# A nanobody against a DUF309 domain-containing protein

The starting design is a 113-residue nanobody (VHH) that sits against a mostly helical surface of its target, a DUF309 domain-containing protein from the Bacteroidota/Chlorobiota group.

Target sequence: MIGSILIDIEEGIKLFNSSDFFAAHDYFEDLWMNAEQKDKLFFQGMVQISVASYHLTHNNLNGAQSQYIKSADKLKNYLPEYYGVNLEKLLNDADKIKRNIANHLVDYRNQIDAGLILKIDFNKK

Starting nanobody: DVQLVESGGGLVQPGGSLRLSCAASESYISRRIMAWYRQGPGEQRELVAVITGSNRTAYADSVKGRFTISRDNAKNMVYLLMSNLRPEDTAVYYCNRAKRIPWGQGTQVTVSS

The predicted pose of the binder on its target:
């Protein structure tokens, strides 16, 4: 059916994994706006984790922290994997950067580790 | 604000061909899920063709085998090649990014003998 092909997450994943987080959030927002009810929280969570990563790489650590928390709260409903996205790994990796941010906000000597910038593990089906 | 510009419509005989074009700024159509819709007189707008960010395509049953959607990311263009046109294809044709941006003016296609 023509309507069922409107879900194409792969390009959003490519944008996210190239650290083009603004473009990734905008792409997932397109999917979110047209999502069926069962998928609304998933795509909203993908938007939020993209926004969080955008904030992280643009020196808005409080905004990043807030959005990582919000995204995890939504994406946990789709564990361990959804539409080929390894959410178990993604959320575990997001926990690492959330803790790094929290520790830095308490004590600036706890440096933000750029190696924790998220990548999405995706298995095209 | 984003503005979509549809073009390429016109009057054509049954069996004829037309190529419609859809232009917008780079950030709004390049590598996005884009679709063509059409609206006939007194009808609701209907989805005709979709091209995904990874360039997979799908078509309404009424146009399969006759219409081809394509894109040129370098030019920020999406196209609809319409072949073997029928009177029932008469409509205003619109492109959009999954209905997310305001509709353009559309381009009129009239198929009449």
């Amino acid at each position: 059916m023509i309507g069922s092909i409107l879900i194409d997450i792969e390009e959003g994943i490519k944008l996210f994994n190239s650290s083009d987080f603004f473009a990734a959030h905008d792409y997932f927002e397109d999917l979110w706006m047209n999502a069926e009810q069962k998928d609304k929280l998933f795509f909203q969570g993908m938007v939020q984790i993209s926004v969080a990563s955008y904030h992280l790489t643009h020196n808005n650590l409080n905004g990043a922290q807030s959005q990582y928390i919000k995204s995890a709260d939504k994406l946990k409903n789709y564990l361990p994997e959804y539409y080929g996205v390894n959410l178990e790994k993604l959320l575990n990796d997001a926990d690492k950067i959330k803790r790094n941010i929290a520790n830095h906000l308490v004590d600036y000597r706890n440096q933000i580790d750029a190696g924790l910038i998220l990548k999405i593990d995706f298995n095209k089906k | 604000d984003v503005q979509l510009v549809e073009s390429g419509g016109g009057l054509v005989q049954p069996g004829g061909s037309l190529r419609l074009s859809c232009a917008a700024s780079e950030s709004y159509i390049s590598r996005r899920i884009m679709a063509w819709y059409r609206q006939g007189p007194g009808e609701q707008r209907e989805l005709v063709a979709v091209i995904t960010g990874s360039n997979r395509t799908a078509y309404a049953d009424s146009v399969k085998g006759r219409f081809t959607i394509s894109r040129d990311n370098a030019k920020n263009m999406v196209y609809l090649l319409m072949s073997n046109l029928r009177p029932e294809d008469t409509a205003v044709y619109y492109c959009n990014r999954a209905k997310r941006i305001p509709w353009g003016q559309g381009t009129q296609v009239t198929v009449s003998s």

Every structure and every verdict on binding here comes from prediction, not measurement. Residues are numbered sequentially along each chain, with no antibody numbering scheme.

The binder's L47, V50 and A58 cover a hydrophobic patch formed by target I2, I5 and L6, while binder I33 rests against target L6, Y27 and L31. Binder R32, R97 and R100 form salt bridges with an acidic patch made of target D26, E29 and D30. Elsewhere, binder T52, S54 and R56 gather around target D8, binder R31 pairs with target E11, and the backbone of binder A98 hydrogen-bonds to target N34.

Each candidate adds mutations to the parent sequence, meaning the best binder so far, and is compared with it. Mutations carry forward only when the candidate is predicted to be better.

## The acidic patch

Problem: Is the predicted effect of R97K on affinity positive, negative, or null?

Solution: Negative. In CDR3, R97 forms salt bridges with target D26 and D30 and lies against D30. With lysine there, the binder has no reliable placement. Lysine keeps the charge, so the loss suggests that arginine's reach and broad guanidinium group matter for spanning these carboxylates.

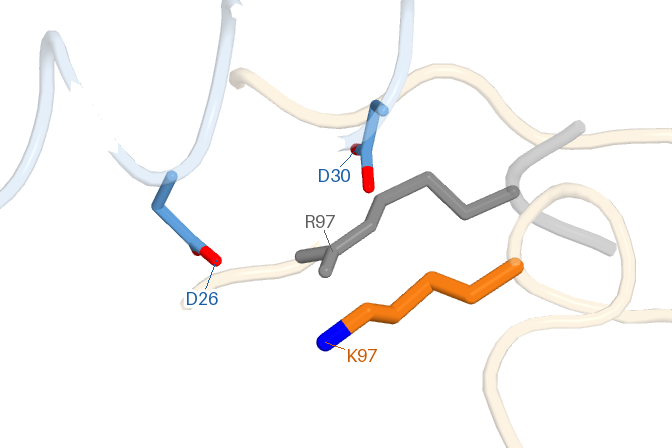
R97K beside target D26 and D30, with the old side chain in gray, the new one in orange and target residues in blue. The close-ups each come from a single predicted structure, whose polar contacts are dashed; the discussion ignores those that don't recur across predictions.

Problem: Is I33L/R100K predicted to be a gain-of-affinity change?

Solution: No, it reduces predicted affinity. Binder I33 fits against target L6, Y27 and L31, and binder R100 pairs with target D26, E29 and D30 while touching M33. Both mutations are conservative, yet the pose becomes uncertain. Side-chain shape may matter at either site, but the effects cannot be separated.

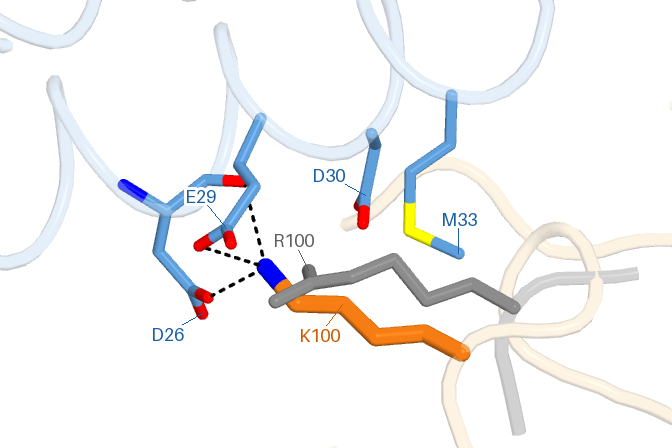
R100K with target D26, E29, D30 and M33.

## The charged surface from target D8 to D30

Problem: Should I expect R31H/T52N to boost binding?

Solution: Yes, a boost is predicted, and both mutations enter the parent sequence. Binder R31 had a salt bridge to target E11, whereas H31 only grazes E11 and Y27. Binder N52 stays against target I5 and D8 but lacks threonine's hydrogen bond to D8. Farther away, binder A98 gains contact with target D30. With polar bonds lost, the contacts do not readily explain the gain.

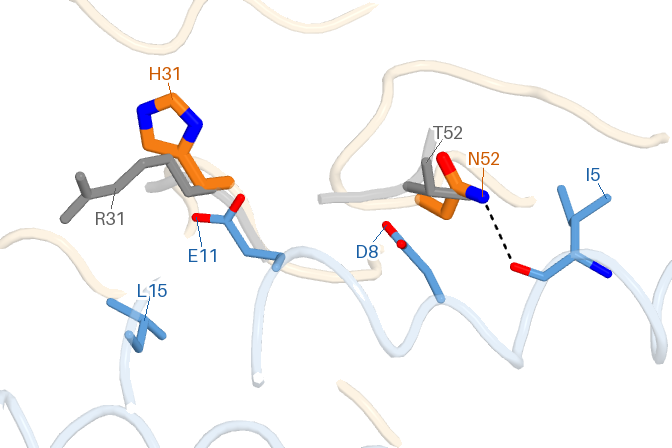
R31H/T52N with target I5, D8, E11 and L15.

Problem: Is the modelled effect of S54Q on affinity positive, negative, or null?

Solution: Strongly negative. In the new parent sequence, S54 only brushes target D8, yet glutamine leaves the complex without a dependable pose. So light a contact does little to explain so large a loss.

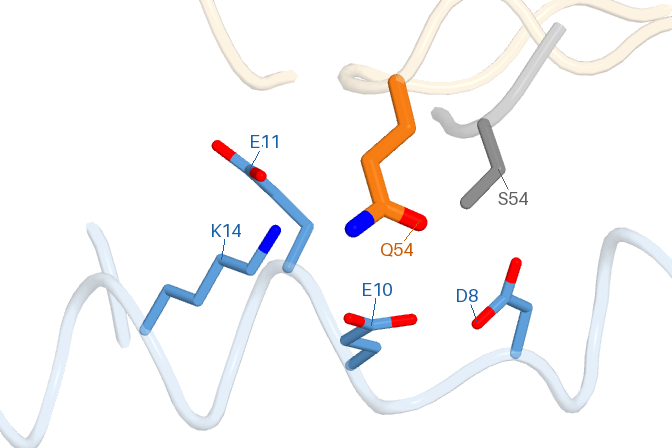
S54Q with target D8, E10, E11 and K14.

Problem: Does R32W/R100W bring a predicted gain of affinity?

Solution: No, predicted affinity falls sharply. Binder R32 forms salt bridges with target D26 and D30 and leans on Y27, while binder R100 pairs with target D26, E29 and D30. No convincing complex emerges with the tryptophans. Replacing both charges with bulky rings probably suits the acidic patch poorly, though neither mutation can be blamed individually.

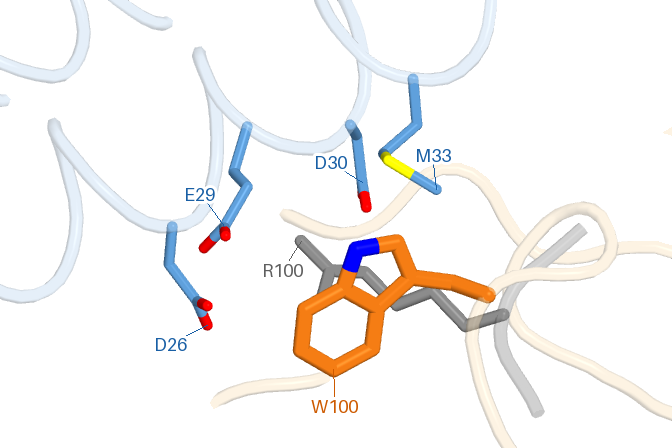
R100W with target D26, E29, D30 and M33.

Problem: Should I expect S54R/R56T to strengthen binding?

Solution: No, expect about the same binding, so the parent sequence stays. Where serine hardly reached target D8, binder R54 forms salt bridges with target D8 and E10, but it also approaches the positive charge of target K124. Binder T56 skims target I5, as R56 did. Repulsion, or the loss of R56, may offset the new pairing.

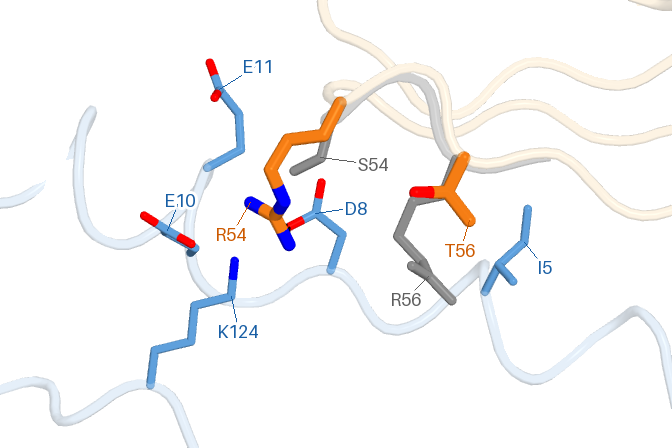
S54R/R56T with target I5, D8, E10, E11 and K124.

## The target's N-terminal patch and its neighbors

Problem: Is the computed effect of V50F/T57L on affinity positive, negative, or null?

Solution: Negative, by a wide margin. Binder V50 nestles against target I5 and L6, while binder T57 is only just in reach of I5. The mutant cannot be placed with confidence. A phenyl ring may be too large for the space valine fills, although T57L could also contribute.

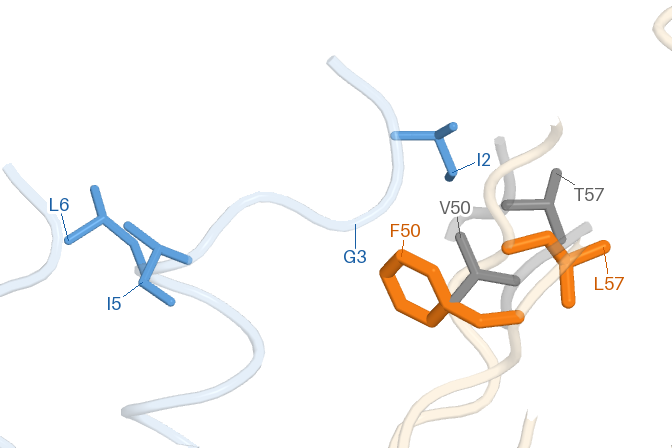
V50F/T57L with target I2, G3, I5 and L6.

Problem: Is H31K/S54V expected to be a gain-of-affinity pair?

Solution: No, it greatly reduces predicted affinity. Binder H31 lightly touches target E11 and Y27, and binder S54 lightly touches target D8. Lysine could in principle pair with E11, but no trustworthy pose results. These faint contacts do not reveal which mutation does the harm.

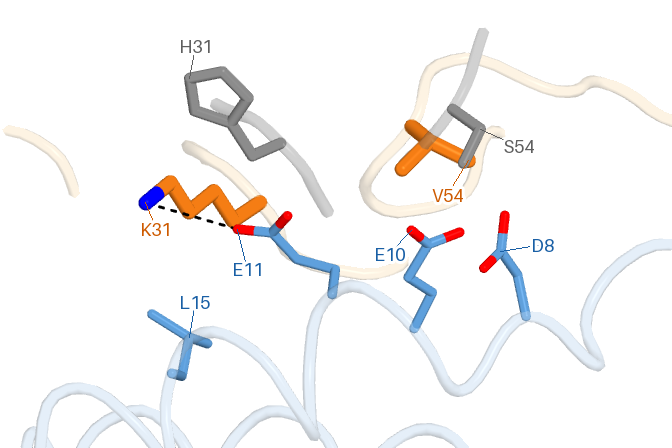
H31K/S54V with target D8, E10, E11 and L15.

Problem: Should I expect a boost in binding from I33T/A58G?

Solution: No, expect a steep decline. In the parent sequence, I33 contacts target L6, and A58 lies against target M1, I2 and I5. Both mutations remove nonpolar surface from the binder, which plausibly explains why it no longer settles clearly on this hydrophobic patch.

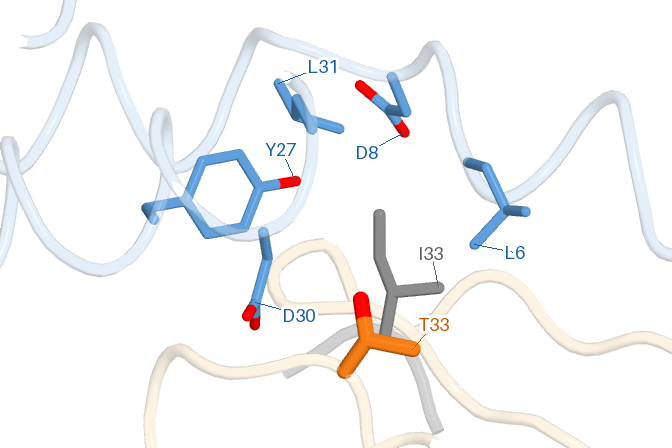
I33T with target L6, D8, Y27, D30 and L31.

Problem: Does G53Q/Y59F have a positive, negative, or null effect on predicted affinity?

Solution: A strongly negative one. The backbone of binder G53 hydrogen-bonds to target D8, and binder Y59 grazes target I2. After the change, the binding geometry is uncertain. A long glutamine may be hard to accommodate so close to the target, but the loss of the tyrosine hydroxyl is not tested separately.

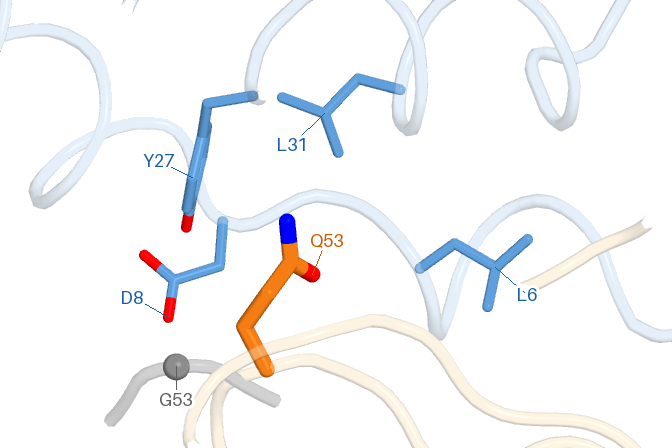
G53Q with target L6, D8, Y27 and L31.

Problem: Is A58T/Y59E a gain-of-affinity change in the prediction?

Solution: No, it lowers predicted affinity. Binder T58 keeps alanine's contacts with target I2 and I5 but loses M1. Binder E59 only brushes target M1, where tyrosine brushed I2, and binder R100 gains packing against target E29. A larger residue at position 58, or a charge beside the hydrophobic patch, may be the cost.

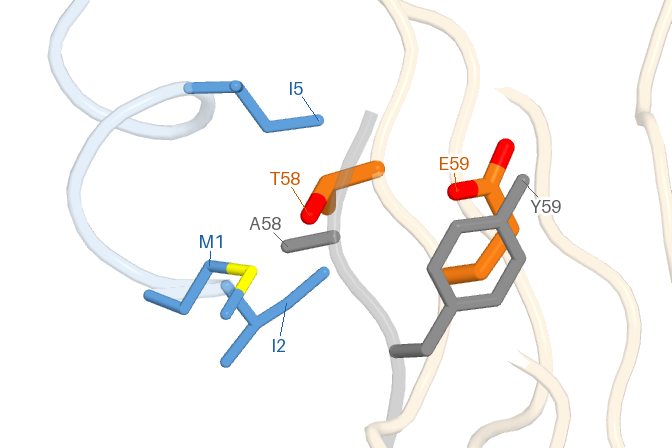
A58T/Y59E with target M1, I2 and I5.

## The CDR loops along the target's helices

Problem: Should I expect Y59W/A98E to boost binding?

Solution: No, expect a large decline. Binder Y59 scarcely meets target I2, while binder A98 rests directly on target D30. The candidate has no well-defined pose. Glutamate at position 98 would bring a negative charge to the acidic patch, so repulsion is plausible, though the bulkier W59 may share the responsibility.

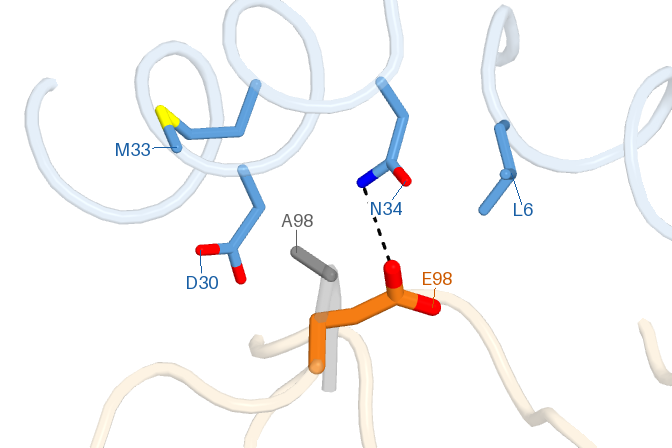
A98E with target L6, D30, M33 and N34.

Problem: Is the predicted effect of G53P on affinity positive, negative, or null?

Solution: Roughly null, so the parent sequence keeps glycine. Binder P53 gives up the backbone hydrogen bond to target D8 and sets its ring against target E11 and Y27. Binder R100 gains packing on target E29 but loses its salt bridge to D26, and binder R32 loses its bridge to target D30. The gains and losses appear to cancel.

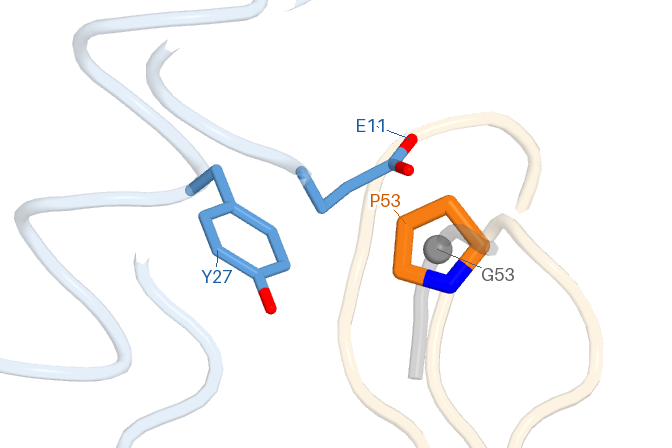
G53P with target E11 and Y27, the old binder laid onto the new pose.

Problem: Is K99N predicted to be a gain-of-affinity substitution?

Solution: No, it reduces predicted affinity. Lysine and asparagine alike make only glancing contact with target N34, so the contacts do not explain the result. One possibility is that a positive charge in CDR3 helps at a distance, given the acidic surface nearby.

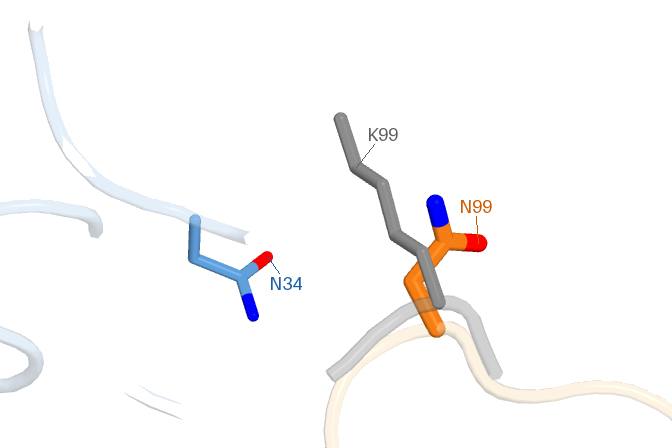
K99N with target N34.

Problem: Should I expect N52F to improve binding?

Solution: No, expect a severe drop. Binder N52 tucks against target I5 and D8, and phenylalanine yields no credible arrangement. Threonine and asparagine are both accommodated here, which suggests that the site suits a small polar side chain better than a large ring.

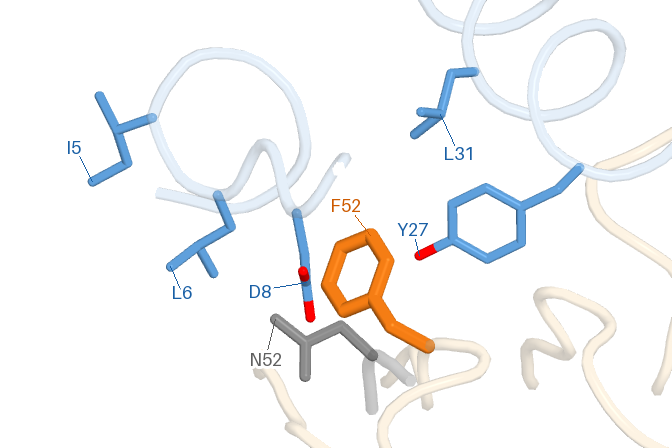
N52F with target I5, L6, D8, Y27 and L31.

Problem: Is the modelled effect of I33D/A58I on affinity positive, negative, or null?

Solution: Heavily negative. Binder I33 touches target L6, and binder A58 sits close against target M1, I2 and I5. The mutant's position on the target is unresolved. Aspartate would put a charge against a nonpolar surface, and isoleucine may overfill alanine's space. Either could account for the loss.

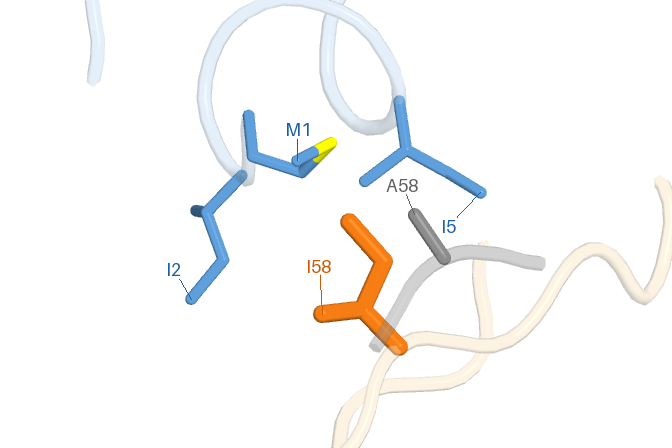
A58I with target M1, I2 and I5.

Problem: Does N52K/A98Q give a computed gain of affinity?

Solution: No, computed affinity is much lower. Binder N52 lies against target I5 and D8, and binder A98 against target D30. Although lysine might complement D8, no reliable complex is predicted. Both mutations lengthen side chains that already touch the target, so crowding is a reasonable guess.

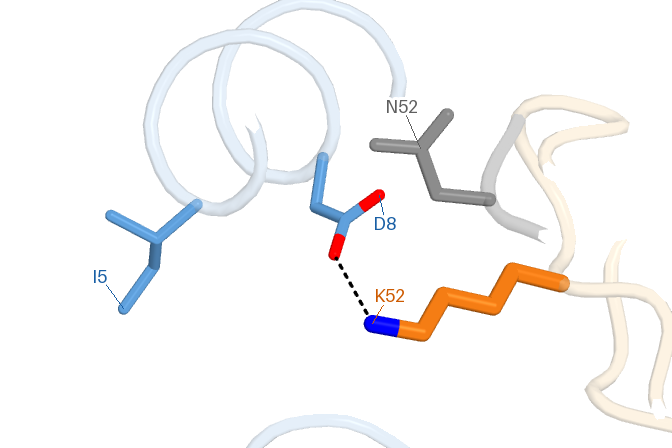
N52K with target I5 and D8.

Problem: Should I expect R32Y/G53P to boost binding?

Solution: Yes, a boost is predicted, and both mutations join the parent sequence. Binder Y32 gives up arginine's salt bridges to target D26 and D30 and lies against D26 and Y27. Binder P53 again trades the backbone bond to target D8 for contact with E11 and Y27. Binder H31 now hydrogen-bonds to target E11 and touches L15, while target I5 gains contact with binder I33 and loses it with A58. Since G53P alone changes little, the gain seems to depend on tyrosine, perhaps working with proline to enclose target Y27.

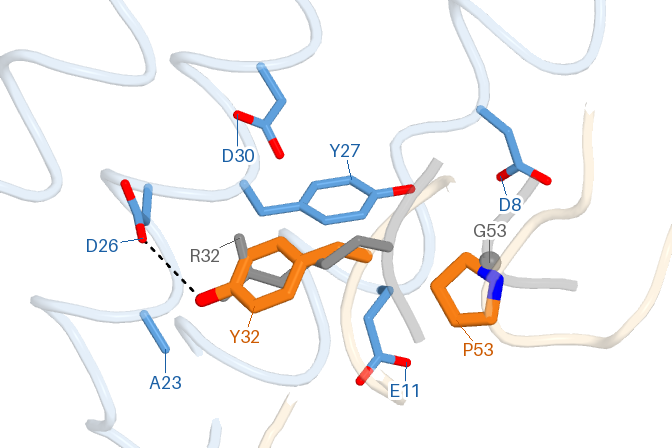
R32Y/G53P with target D8, E11, A23, D26, Y27 and D30.

Problem: Is the predicted effect of A98P on affinity positive, negative, or null?

Solution: Positive, and the mutation is kept. Where alanine rested on target D30, binder P98 reaches target L6 and makes a backbone hydrogen bond to N34, a bond also seen in the starting design. Its neighbor K99 now settles against target M33 and N34. Proline's constrained ring may hold CDR3 in a shape that fits this helix while adding nonpolar contact.

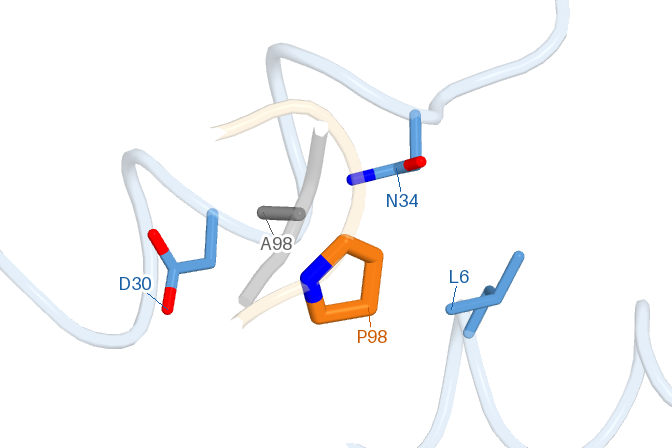
A98P with target L6, D30 and N34.

## The whole interface

The best design overall carries R31H/R32Y/T52N/G53P/A98P. It is predicted to bind far better than the starting nanobody, and its interface is modelled with confidence.

Final nanobody: DVQLVESGGGLVQPGGSLRLSCAASESYISHYIMAWYRQGPGEQRELVAVINPSNRTAYADSVKGRFTISRDNAKNMVYLLMSNLRPEDTAVYYCNRPKRIPWGQGTQVTVSS

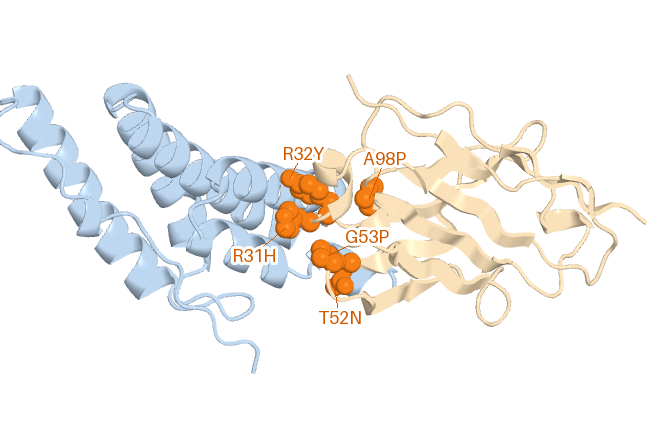
The final complex, with the target in pale blue, the binder in pale orange and side chains that differ from the start as orange spheres.

The predictions favor arginine at binder positions 97 and 100, facing target D26, E29 and D30. Even lysine falls short at 97. Between them, they favor P98 and K99, which extend the interface across target L6, M33 and N34.

Over the target's hydrophobic N-terminal patch, they favor keeping the binder's aliphatic I33, L47, V50 and A58, although L47 is never varied. Around target Y27, they favor binder Y32 together with P53. Modest polar side chains suit the adjoining edge, where binder H31 ends up hydrogen-bonded to target E11 and binder N52 to target D8, which also pairs with binder R56.

The predictions argue against phenylalanine at binder position 52, glutamine at 54 and asparagine at 99. Less certainly, because the evidence comes from paired mutations, they also argue against polar residues at 33, extra bulk at 50, a change of size at 58, long polar or acidic side chains at 98, and replacing the arginine at 100.